Researcher: How does a binder grip exposed strands rich in charged and hydroxyl-bearing side chains, when water already suits those groups so well? That is the problem at this site on a DUF2846 domain-containing protein from Chitinophagaceae.

The target is: MRKLLLLLTLSLALGATAQQTGSVRIYGYMRPSHPGIVPASHPNATLADYLVYLAIPRNGGFRLRTVSIGGKAYEFRTEALASPVSYVNRNLPQNPRTETLVPKHSGRTFQVLIDKAPNRPGAGPLRLVYNWNGKTYSKTLKEWKELEPVMNQ

The starting minibinder is: DEEPSPYEEAINKIVAAINEFQKTKKGPSAGDYLKELGEQQKYIKKLHKEGKISDEEYKNLNFLLFIIVSSLMKEQ

Computed backbone of the complex, before any changes:
């Protein structure tokens, strides 16, 4: 049916456009963490980890230039990973929940490890400046995706 | 449909200017890169003087600009 084919084509096009298999993809997560000991001066303090991943096409030149969060620039390094990248909530040892942070793909996957990154929720937008195939790009992740909290033990 | 901050707009303009510089300058010399760096520094200084960006934003933009230009020069 032509209408069903159009819907399938549109869904595939939207999915391909959203993932953009020929372009750099950014995955940014904020994971709340609850300390085992809460300081008296901050009785409702919630800490957070900010996790940043890149999915990059198999072929092409890539160089990450800058990382900024909330308008502040940070030093960083990158570490290569295999895809998929998964998060397992170990607070549920009998029924662990697994969330896919970076889907399986045919390209390269990196984690961006940010030195002295923010450690509380509400850090502001992530911005990356990078080179891709000899051209400079700037991409902004306006909102972090929140992960299930962890408990420090 | 969010309005970009002056800081975000500055980054976008710097990136666009660098891309146009690379597109129109084949095999740029170190002097060409230093000239482009200077032009973008003037722009950033103007934004700061006008109060459109904070002291911290000004420092971060200068650091970002320096890293971008230095990295591109090394790749020549």
């Amino acid at each position: 049916m032509r209408k069903l084919l159009l819907l399938l084509t549109l869904s595939l096009a939207l999915g391909a456009t959203a993932q953009q298999t020929g372009s750099v993809r950014i995955y940014g997560y904020m994971r709340p963490s609850h300390p085992g000991i809460v300081p008296a001066s901050h009785p409702n303090a919630t800490l957070a980890d900010y996790l940043v991943y890149l999915a990059i096409p198999r072929n092409g030149g890539f160089r990450l230039r800058t990382v900024s969060i909330g308008g502040k620039a940070y030093e960083f390094r990158t570490e290569a990973l295999a895809s998929p990248v998964s998060y397992v909530n170990r607070n549920l040892p009998q029924n662990p929940r697994t969330e896919t942070l970076v889907p399986k793909h045919s390209g390269r996957t990196f984690q961006v490890l940010i030195d002295k990154a923010p450690n509380r929720p509400g850090a502001g937008p992530l911005r990356l400046v990078y080179n891709w195939n000899g051209k400079t790009y700037s991409k902004t992740l306006k909102e972090w995706k929140e992960l299930e909290p962890v408990m420090n033990q | 449909d969010e309005e970009p901050s002056p800081y975000e707009e500055a980054i976008n303009k710097i990136v666009a200017a660098i891309n146009e510089f690379q597109k129109t300058k084949k095999g740029p010399s170190a002097g060409d890169y230093l000239k482009e760096l200077g032009e973008q520094q003037k722009y950033i200084k103007k934004l700061h003087k006008e109060g459109k960006i904070s002291d911290e934003e000004y420092k971060n933009l200068n650091f970002l600009l320096f890293i971008i230009v230095s990295s591109l020069m090394k790749e020549q």

Modeller: Every structure and binding outcome here is a computed prediction, not a measurement. Each round changes the template, meaning the best binder so far, and is compared with it.

Researcher: What do Asn19→Gly in helix 1 and Asn60→Val in helix 3 do?

Modeller: The starting binder has no reliable placement, so neither asparagine has known partners. Computed binding goes down, and the placement stays too uncertain to explain why.

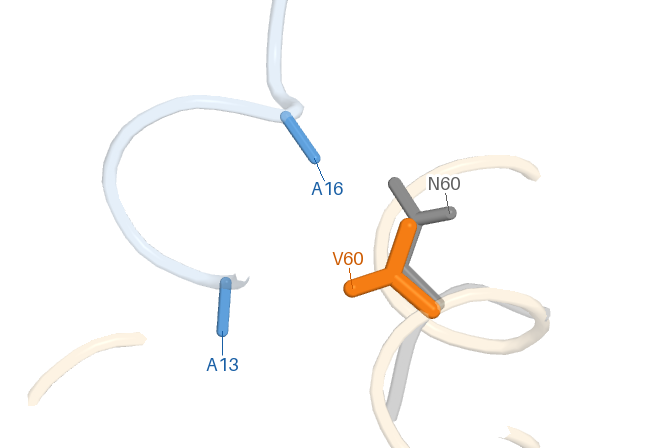
Asn60→Val near target Ala13 and Ala16, with the old binder overlaid on the new pose, the old side chain gray, the new orange and target residues blue. Here and below, any dashes link polar atoms that lie close in one sampled model; the text follows the consensus of the predictions, so the two can differ.

Researcher: And Tyr7→Glu with Glu8→Asp, in helix 1?

Modeller: Again there are no dependable contacts beforehand. Predicted affinity increases, and this becomes the template. Asp8 forms a salt bridge with target Arg127, while Glu7 grazes target Gly71. Charge pairing may help locate the binder, though the changes' effects cannot be separated.

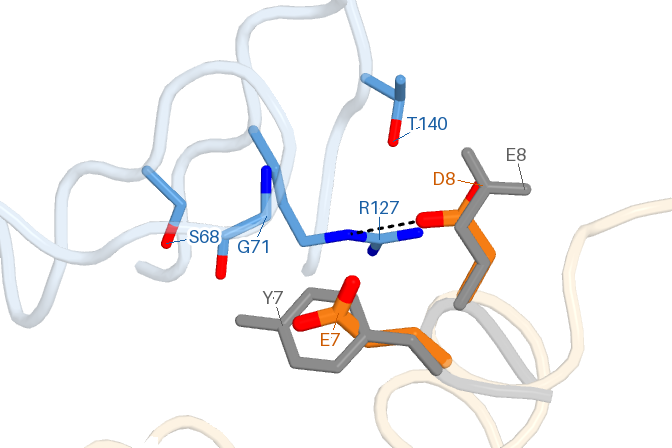
Glu8→Asp and Tyr7→Glu with target Ser68, Gly71, Arg127 and Thr140.

Researcher: What about Leu64→Glu in helix 3?

Modeller: The leucine rests against target Thr66. Computed binding goes up sharply, and the change is kept. Glu64 retains that packing, hydrogen-bonds to target Thr66 and Ser68, and pairs with target Arg127, as binder Glu7 now does too. A carboxylate probably suits this spot because it satisfies hydroxyls and a positive charge together.

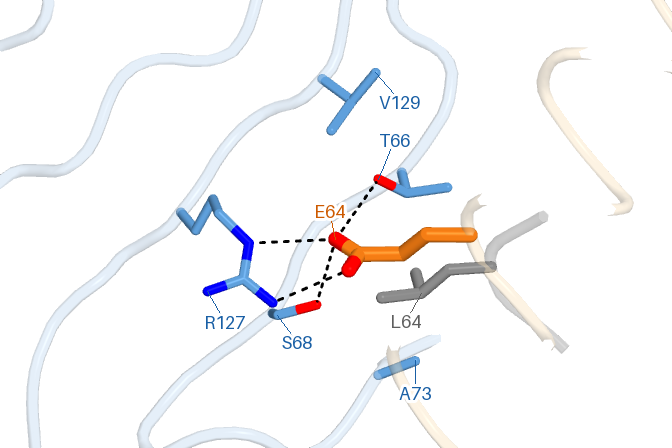
Leu64→Glu with target Thr66, Ser68 and Arg127.

Researcher: How about Glu7→Lys with Val15→Arg?

Modeller: Glu7 pairs with target Arg127, and Val15, further along helix 1, lies against target Thr136 and Tyr137. The variant is expected to be a far weaker binder. It has no reliable placement, perhaps through charge repulsion, crowding at position 15, or both.

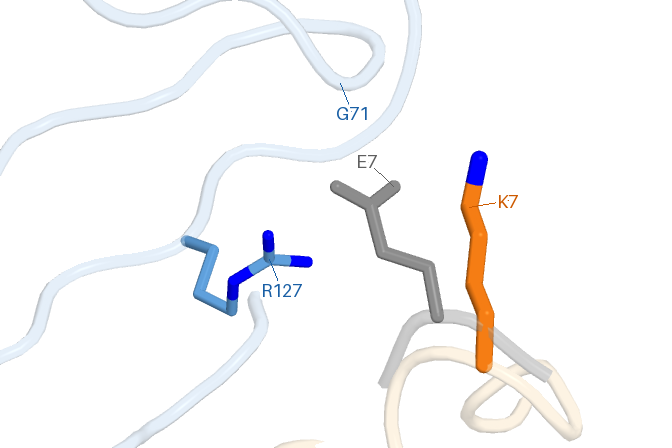
Glu7→Lys, overlaid on the earlier pose, with target Gly71 and Arg127.

Researcher: And Asn19→Leu with Leu72→Phe?

Modeller: Asn19 touches target Lys135 and hydrogen-bonds to the backbone of target Thr136. Leu72, in helix 3, skims target Arg65, Asn131 and Thr136. Predicted affinity decreases steeply, and the docking becomes uncertain. Leucine's side chain cannot make that hydrogen bond, although the bulkier phenylalanine may also contribute.

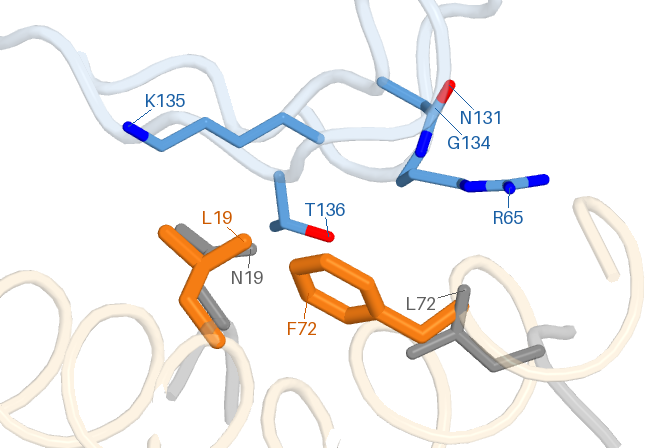
Asn19→Leu and Leu72→Phe, overlaid on the earlier pose, with target Arg65, Asn131, Lys135 and Thr136.

Researcher: What happens with Val15→Thr and Glu64→Asn?

Modeller: Val15 meets target Thr136 and Tyr137; Glu64 links target Thr66, Ser68 and Arg127. Computed binding goes down heavily, leaving no trustworthy pose. Added polarity at 15, or lost reach and charge at 64, could be responsible.

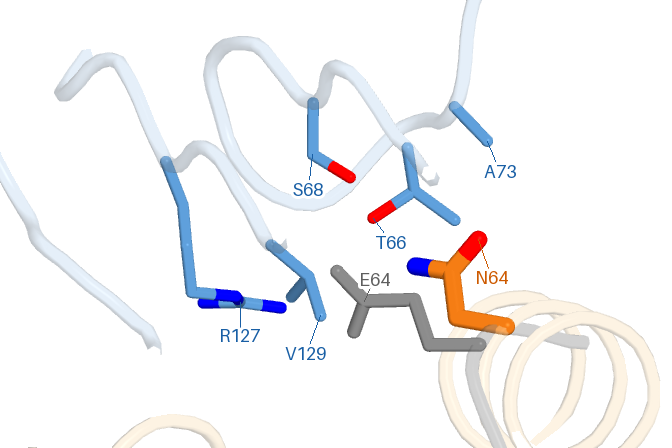
Glu64→Asn, overlaid on the earlier pose, with target Thr66, Ser68 and Arg127.

Researcher: And Glu39→Lys in helix 2?

Modeller: Glu39 has no lasting target contact. Predicted affinity decreases greatly. The lysine has none either, so contacts do not explain the loss.

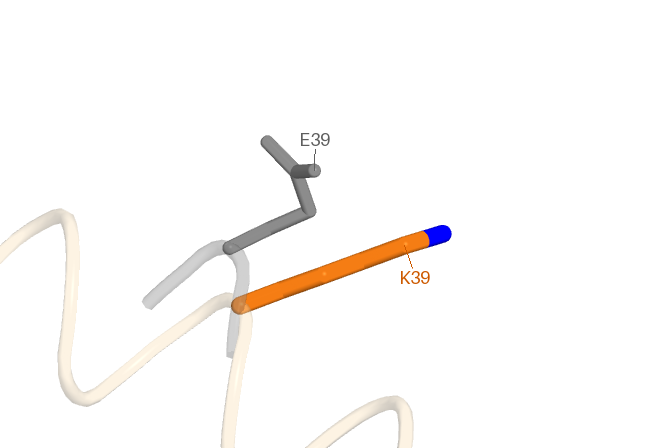
Glu39→Lys, with no target residue close enough to draw.

Researcher: What about Gln22→Asn with Leu61→Arg?

Modeller: Gln22 in helix 1 brushes target Gly134, and Leu61 in helix 3 brushes target Arg127. Computed binding is about level, so the template stays. Asn22 has no stable partner, and Arg61 just reaches target Gly71. Binder Glu7 loses its salt bridge, suggesting that link is dispensable.

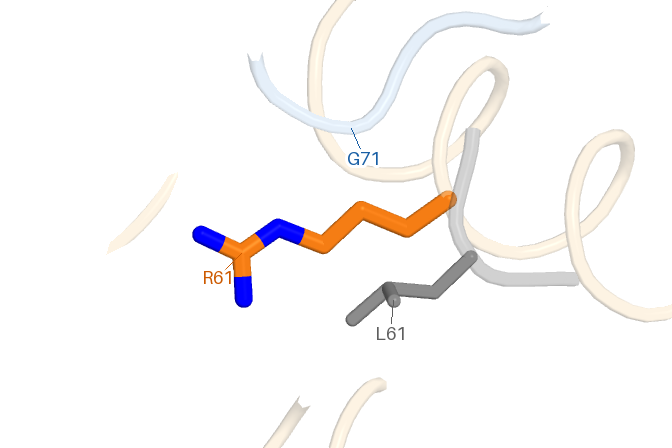
Leu61→Arg near target Gly71, with the old binder overlaid on the new pose.

Researcher: What does Glu64→Gln do alone?

Modeller: The glutamate bonds with target Thr66, Ser68 and Arg127. This is expected to be a much weaker binder. Gln64 leans on target Thr66 and Ala73 without the hydrogen bonds or salt bridge. Since its length is similar, the missing charge is the likely cause.

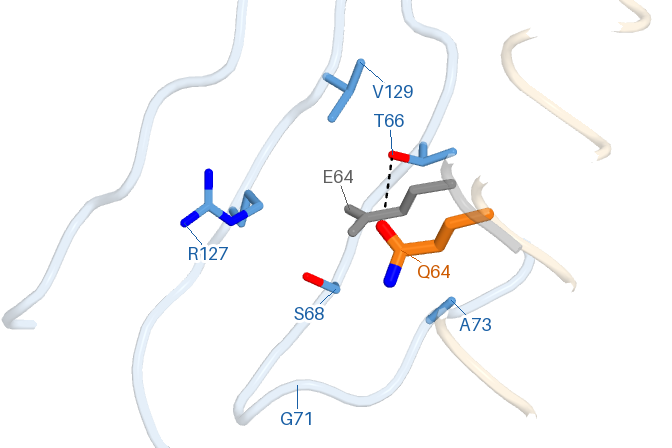
Glu64→Gln with target Thr66, Ser68, Ala73 and Arg127.

Researcher: And Asn19→Arg?

Modeller: Asn19 holds the backbone of target Thr136, beside target Lys135. Predicted affinity decreases sharply, and no dependable pose remains. Arginine is plausibly too long for that bond and may be repelled by the lysine.

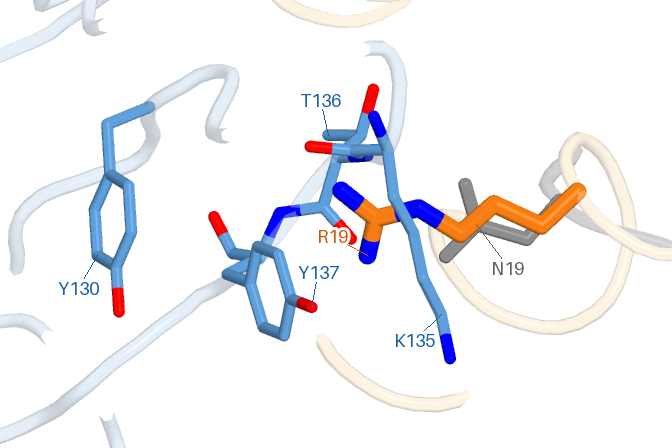
Asn19→Arg, overlaid on the earlier pose, with target Lys135, Thr136 and Tyr137.

Researcher: How does a round of Phe63→Asp, Ile67→Arg and Glu75→Asp in helix 3 fare?

Modeller: Phe63 sits against target Ala73, and Ile67 against target Arg65 and Thr66. The binder's Glu75 pairs with target Arg63 and Arg65. Computed binding goes up greatly, and all three enter the template.

Arg67 now lies on target Ala73 and forms a salt bridge with the target's Glu75. Asp63 only grazes that alanine, and Asp75 keeps both arginine partners. Binder Ser71 gains hydrogen bonds to target Arg65, while binder Glu7 loses its bridge. Better charge matching is a plausible reason, but no single change can take the credit.

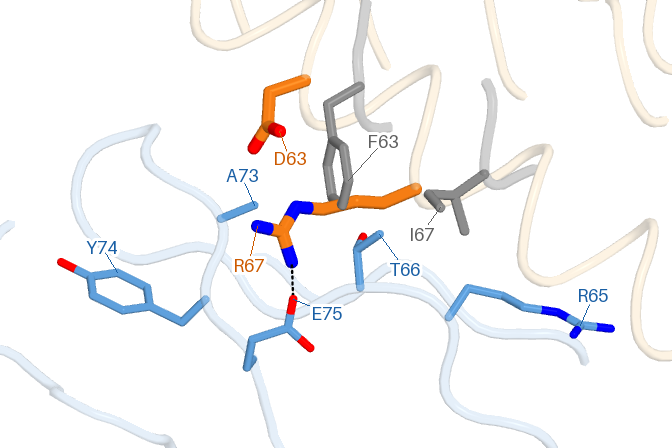
Ile67→Arg and Phe63→Asp with target Arg65, Thr66, Ala73 and Glu75.

Researcher: What about Glu64→Asp with Leu72→Phe?

Modeller: Glu64 engages target Thr66, Ser68 and Arg127, and Leu72 now rests on target Arg65. A far weaker binder is expected. Asp64 keeps only the salt bridge, while Phe72 spreads onto target Asn131 and Thr136. Aspartate may be too short to reach the hydroxyls, though the phenylalanine could share the blame.

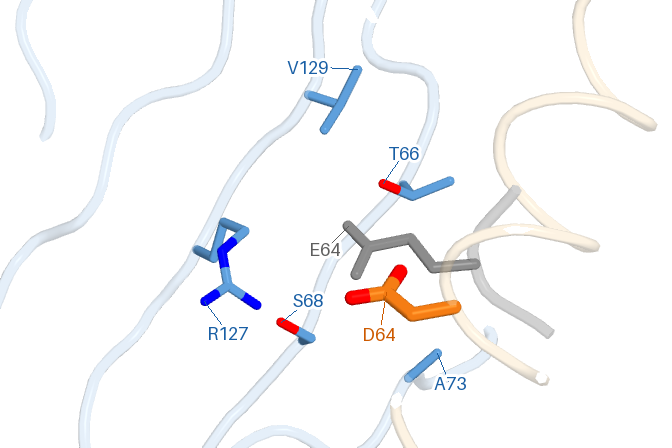
Glu64→Asp with target Thr66, Ser68 and Arg127.

Researcher: And Lys25→Val, in the loop after helix 1?

Modeller: Lys25 has no persistent target partner. Computed binding goes down steeply, and the placement turns uncertain. Direct contacts offer no explanation.

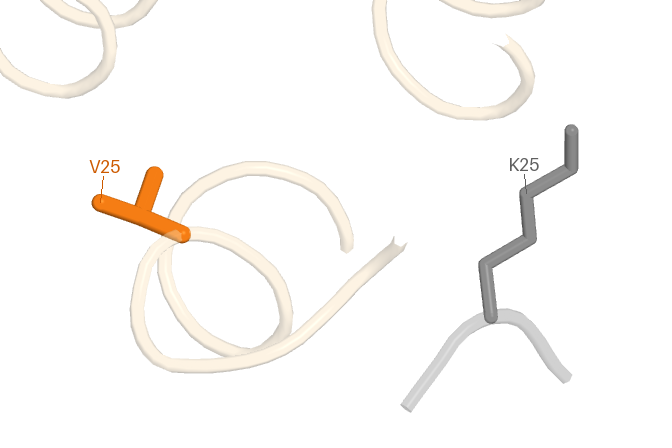
Lys25→Val, overlaid on the earlier pose, with no target residue near enough to show.

Researcher: What comes of Glu64→Tyr with Asp75→Asn?

Modeller: Glu64 meets target Thr66, Ser68 and Arg127; Asp75 bridges target Arg63 and Arg65. Predicted affinity decreases. Tyr64 lies across target Thr66, Val67, Ser68 and Ala73, hydrogen-bonding to that threonine and the backbone of target Arg127. Asn75 hydrogen-bonds to target Arg63. These contacts may only partly replace the lost salt bridges.

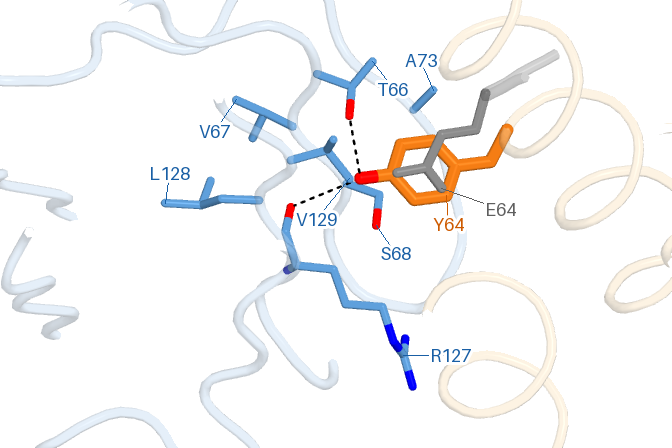
Glu64→Tyr with target Thr66, Val67, Ser68, Ala73 and Arg127.

Researcher: And Glu3→Ile with Ile11→Tyr?

Modeller: Glu3, in the opening loop, skims target Lys142, and Ile11 in helix 1 presses on target Arg127. Computed binding goes down a long way. Ile3 has no stable contact. Tyr11 still touches the arginine, but binder Glu64 loses its salt bridge and binder Asp8 its hydrogen bond to target Thr140. The larger ring may disturb that network.

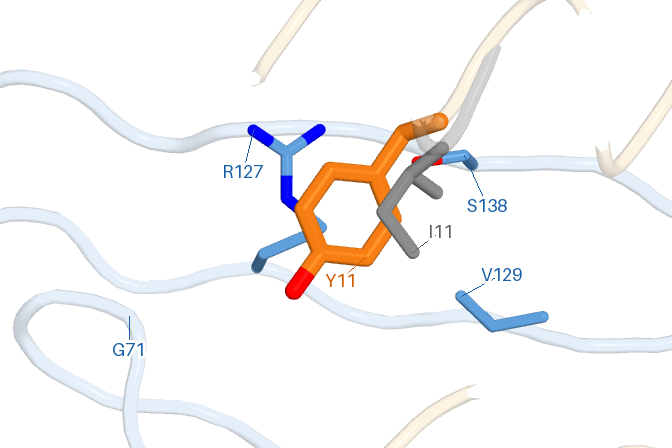
Ile11→Tyr with target Arg127, Val129 and Ser138.

Researcher: What does Val15→His do?

Modeller: Valine nestles against target Thr136 and Tyr137. The variant is expected to be a much weaker binder, with no reliable pose. This spot seems to prefer a small nonpolar side chain, which also fits the arginine and threonine rounds.

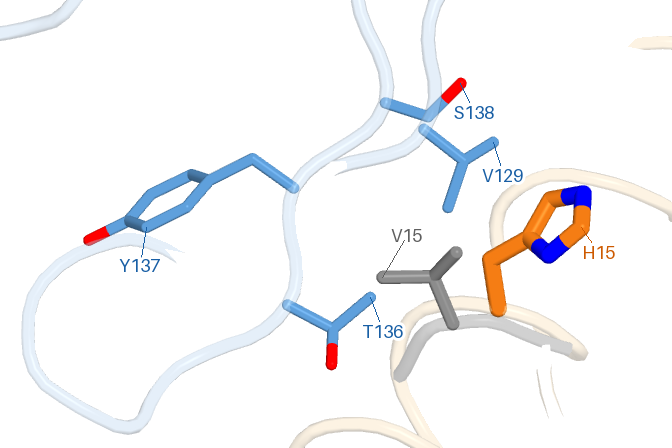
Val15→His, overlaid on the earlier pose, with target Val129, Thr136 and Tyr137.

Researcher: How about Pro6→Ala, Asn12→Glu and Thr24→Lys in helix 1?

Modeller: Only Asn12 reaches the target, lightly, at its Ser138. Predicted affinity increases, and all three are kept. None of the new residues makes a lasting target contact. They may favor the helix, but that is inference.

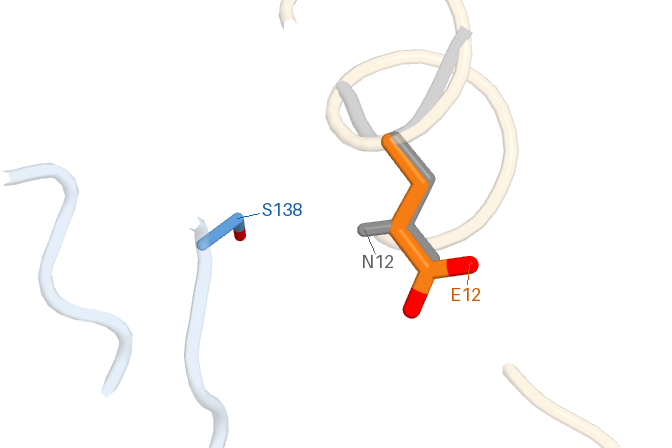
Asn12→Glu near target Ser138.

Researcher: And Gly38→Ala in helix 2?

Modeller: Gly38 has no regular target partner. Computed binding goes down sharply. The alanine has none either, but the pose shifts and binder Asp8 loses hold of target Thr140. The added methyl group might alter how the helices pack.

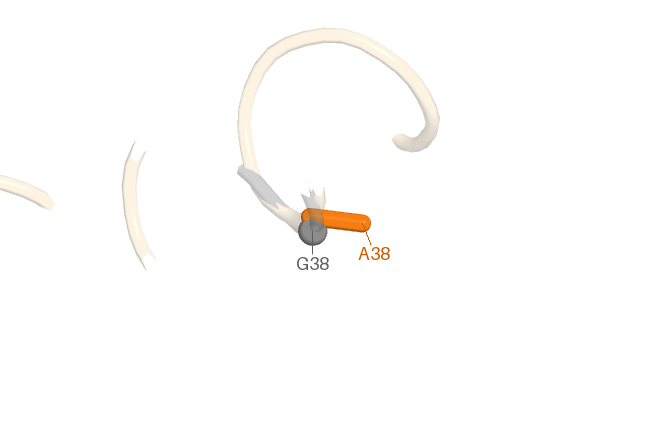
Gly38→Ala, with no target residue within drawing range.

Researcher: What about Ile44→Leu in helix 2 with Asp55→Ser in helix 3?

Modeller: Neither original residue consistently touches the target. Predicted affinity is essentially unchanged, so the template stays. The replacements find no partners, and binder Glu64 loses contact with target Thr66 at no evident cost.

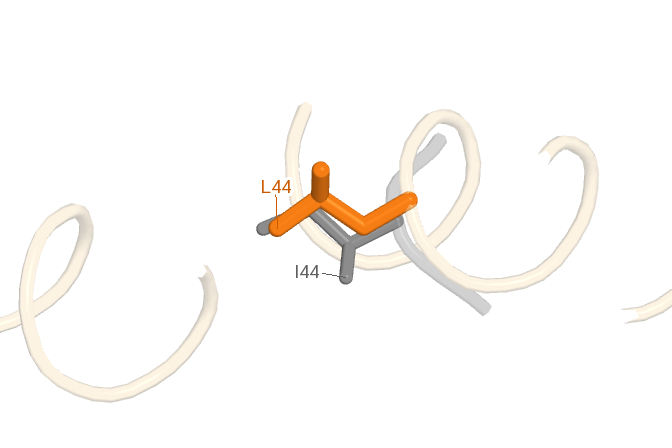
Ile44→Leu, with no target residue close enough to show.

Researcher: Which design is best overall?

Modeller: The one carrying Pro6→Ala, Tyr7→Glu, Glu8→Asp, Asn12→Glu, Thr24→Lys, Phe63→Asp, Leu64→Glu, Ile67→Arg and Glu75→Asp. It is expected to be a far stronger binder than the start, with a confidently predicted interface.

Its sequence is: DEEPSAEDEAIEKIVAAINEFQKKKKGPSAGDYLKELGEQQKYIKKLHKEGKISDEEYKNLNDELFRIVSSLMKDQ

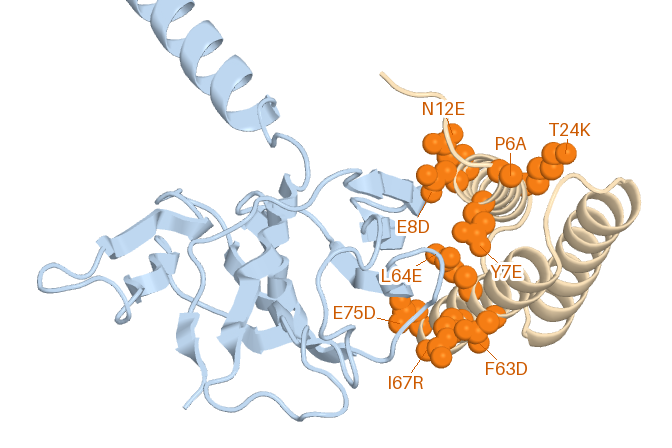
The whole final complex, with the target pale blue, the binder pale orange and side chains that differ from the start as orange spheres.

Researcher: So what does this target want from a binder?

Modeller: The predictions favor acids facing its arginines. The clearest case is binder Glu64, with the charge and reach to join target Thr66, Ser68 and Arg127. Binder Asp8 also pairs with that arginine, and binder Asp75 with target Arg63 and Arg65, while binder Arg67 answers target Glu75.

They also favor compact hydrogen-bonding groups, with binder Asn19 on the backbone of target Thr136 and binder Ser71 on target Arg65. Aliphatic packing comes from the binder's Ile11, Val15, Ile68 and Leu72.

They disfavor neutral replacements at binder position 64, bulk or polarity at 15, and replacing Asn19. Shortening Glu64 or placing rings at 11 or 72 also looks unfavorable, though those changes only appear alongside others. Away from the interface, Lys25→Val, Gly38→Ala and Glu39→Lys each greatly lower predicted affinity, so a position without target contacts is not automatically free to change.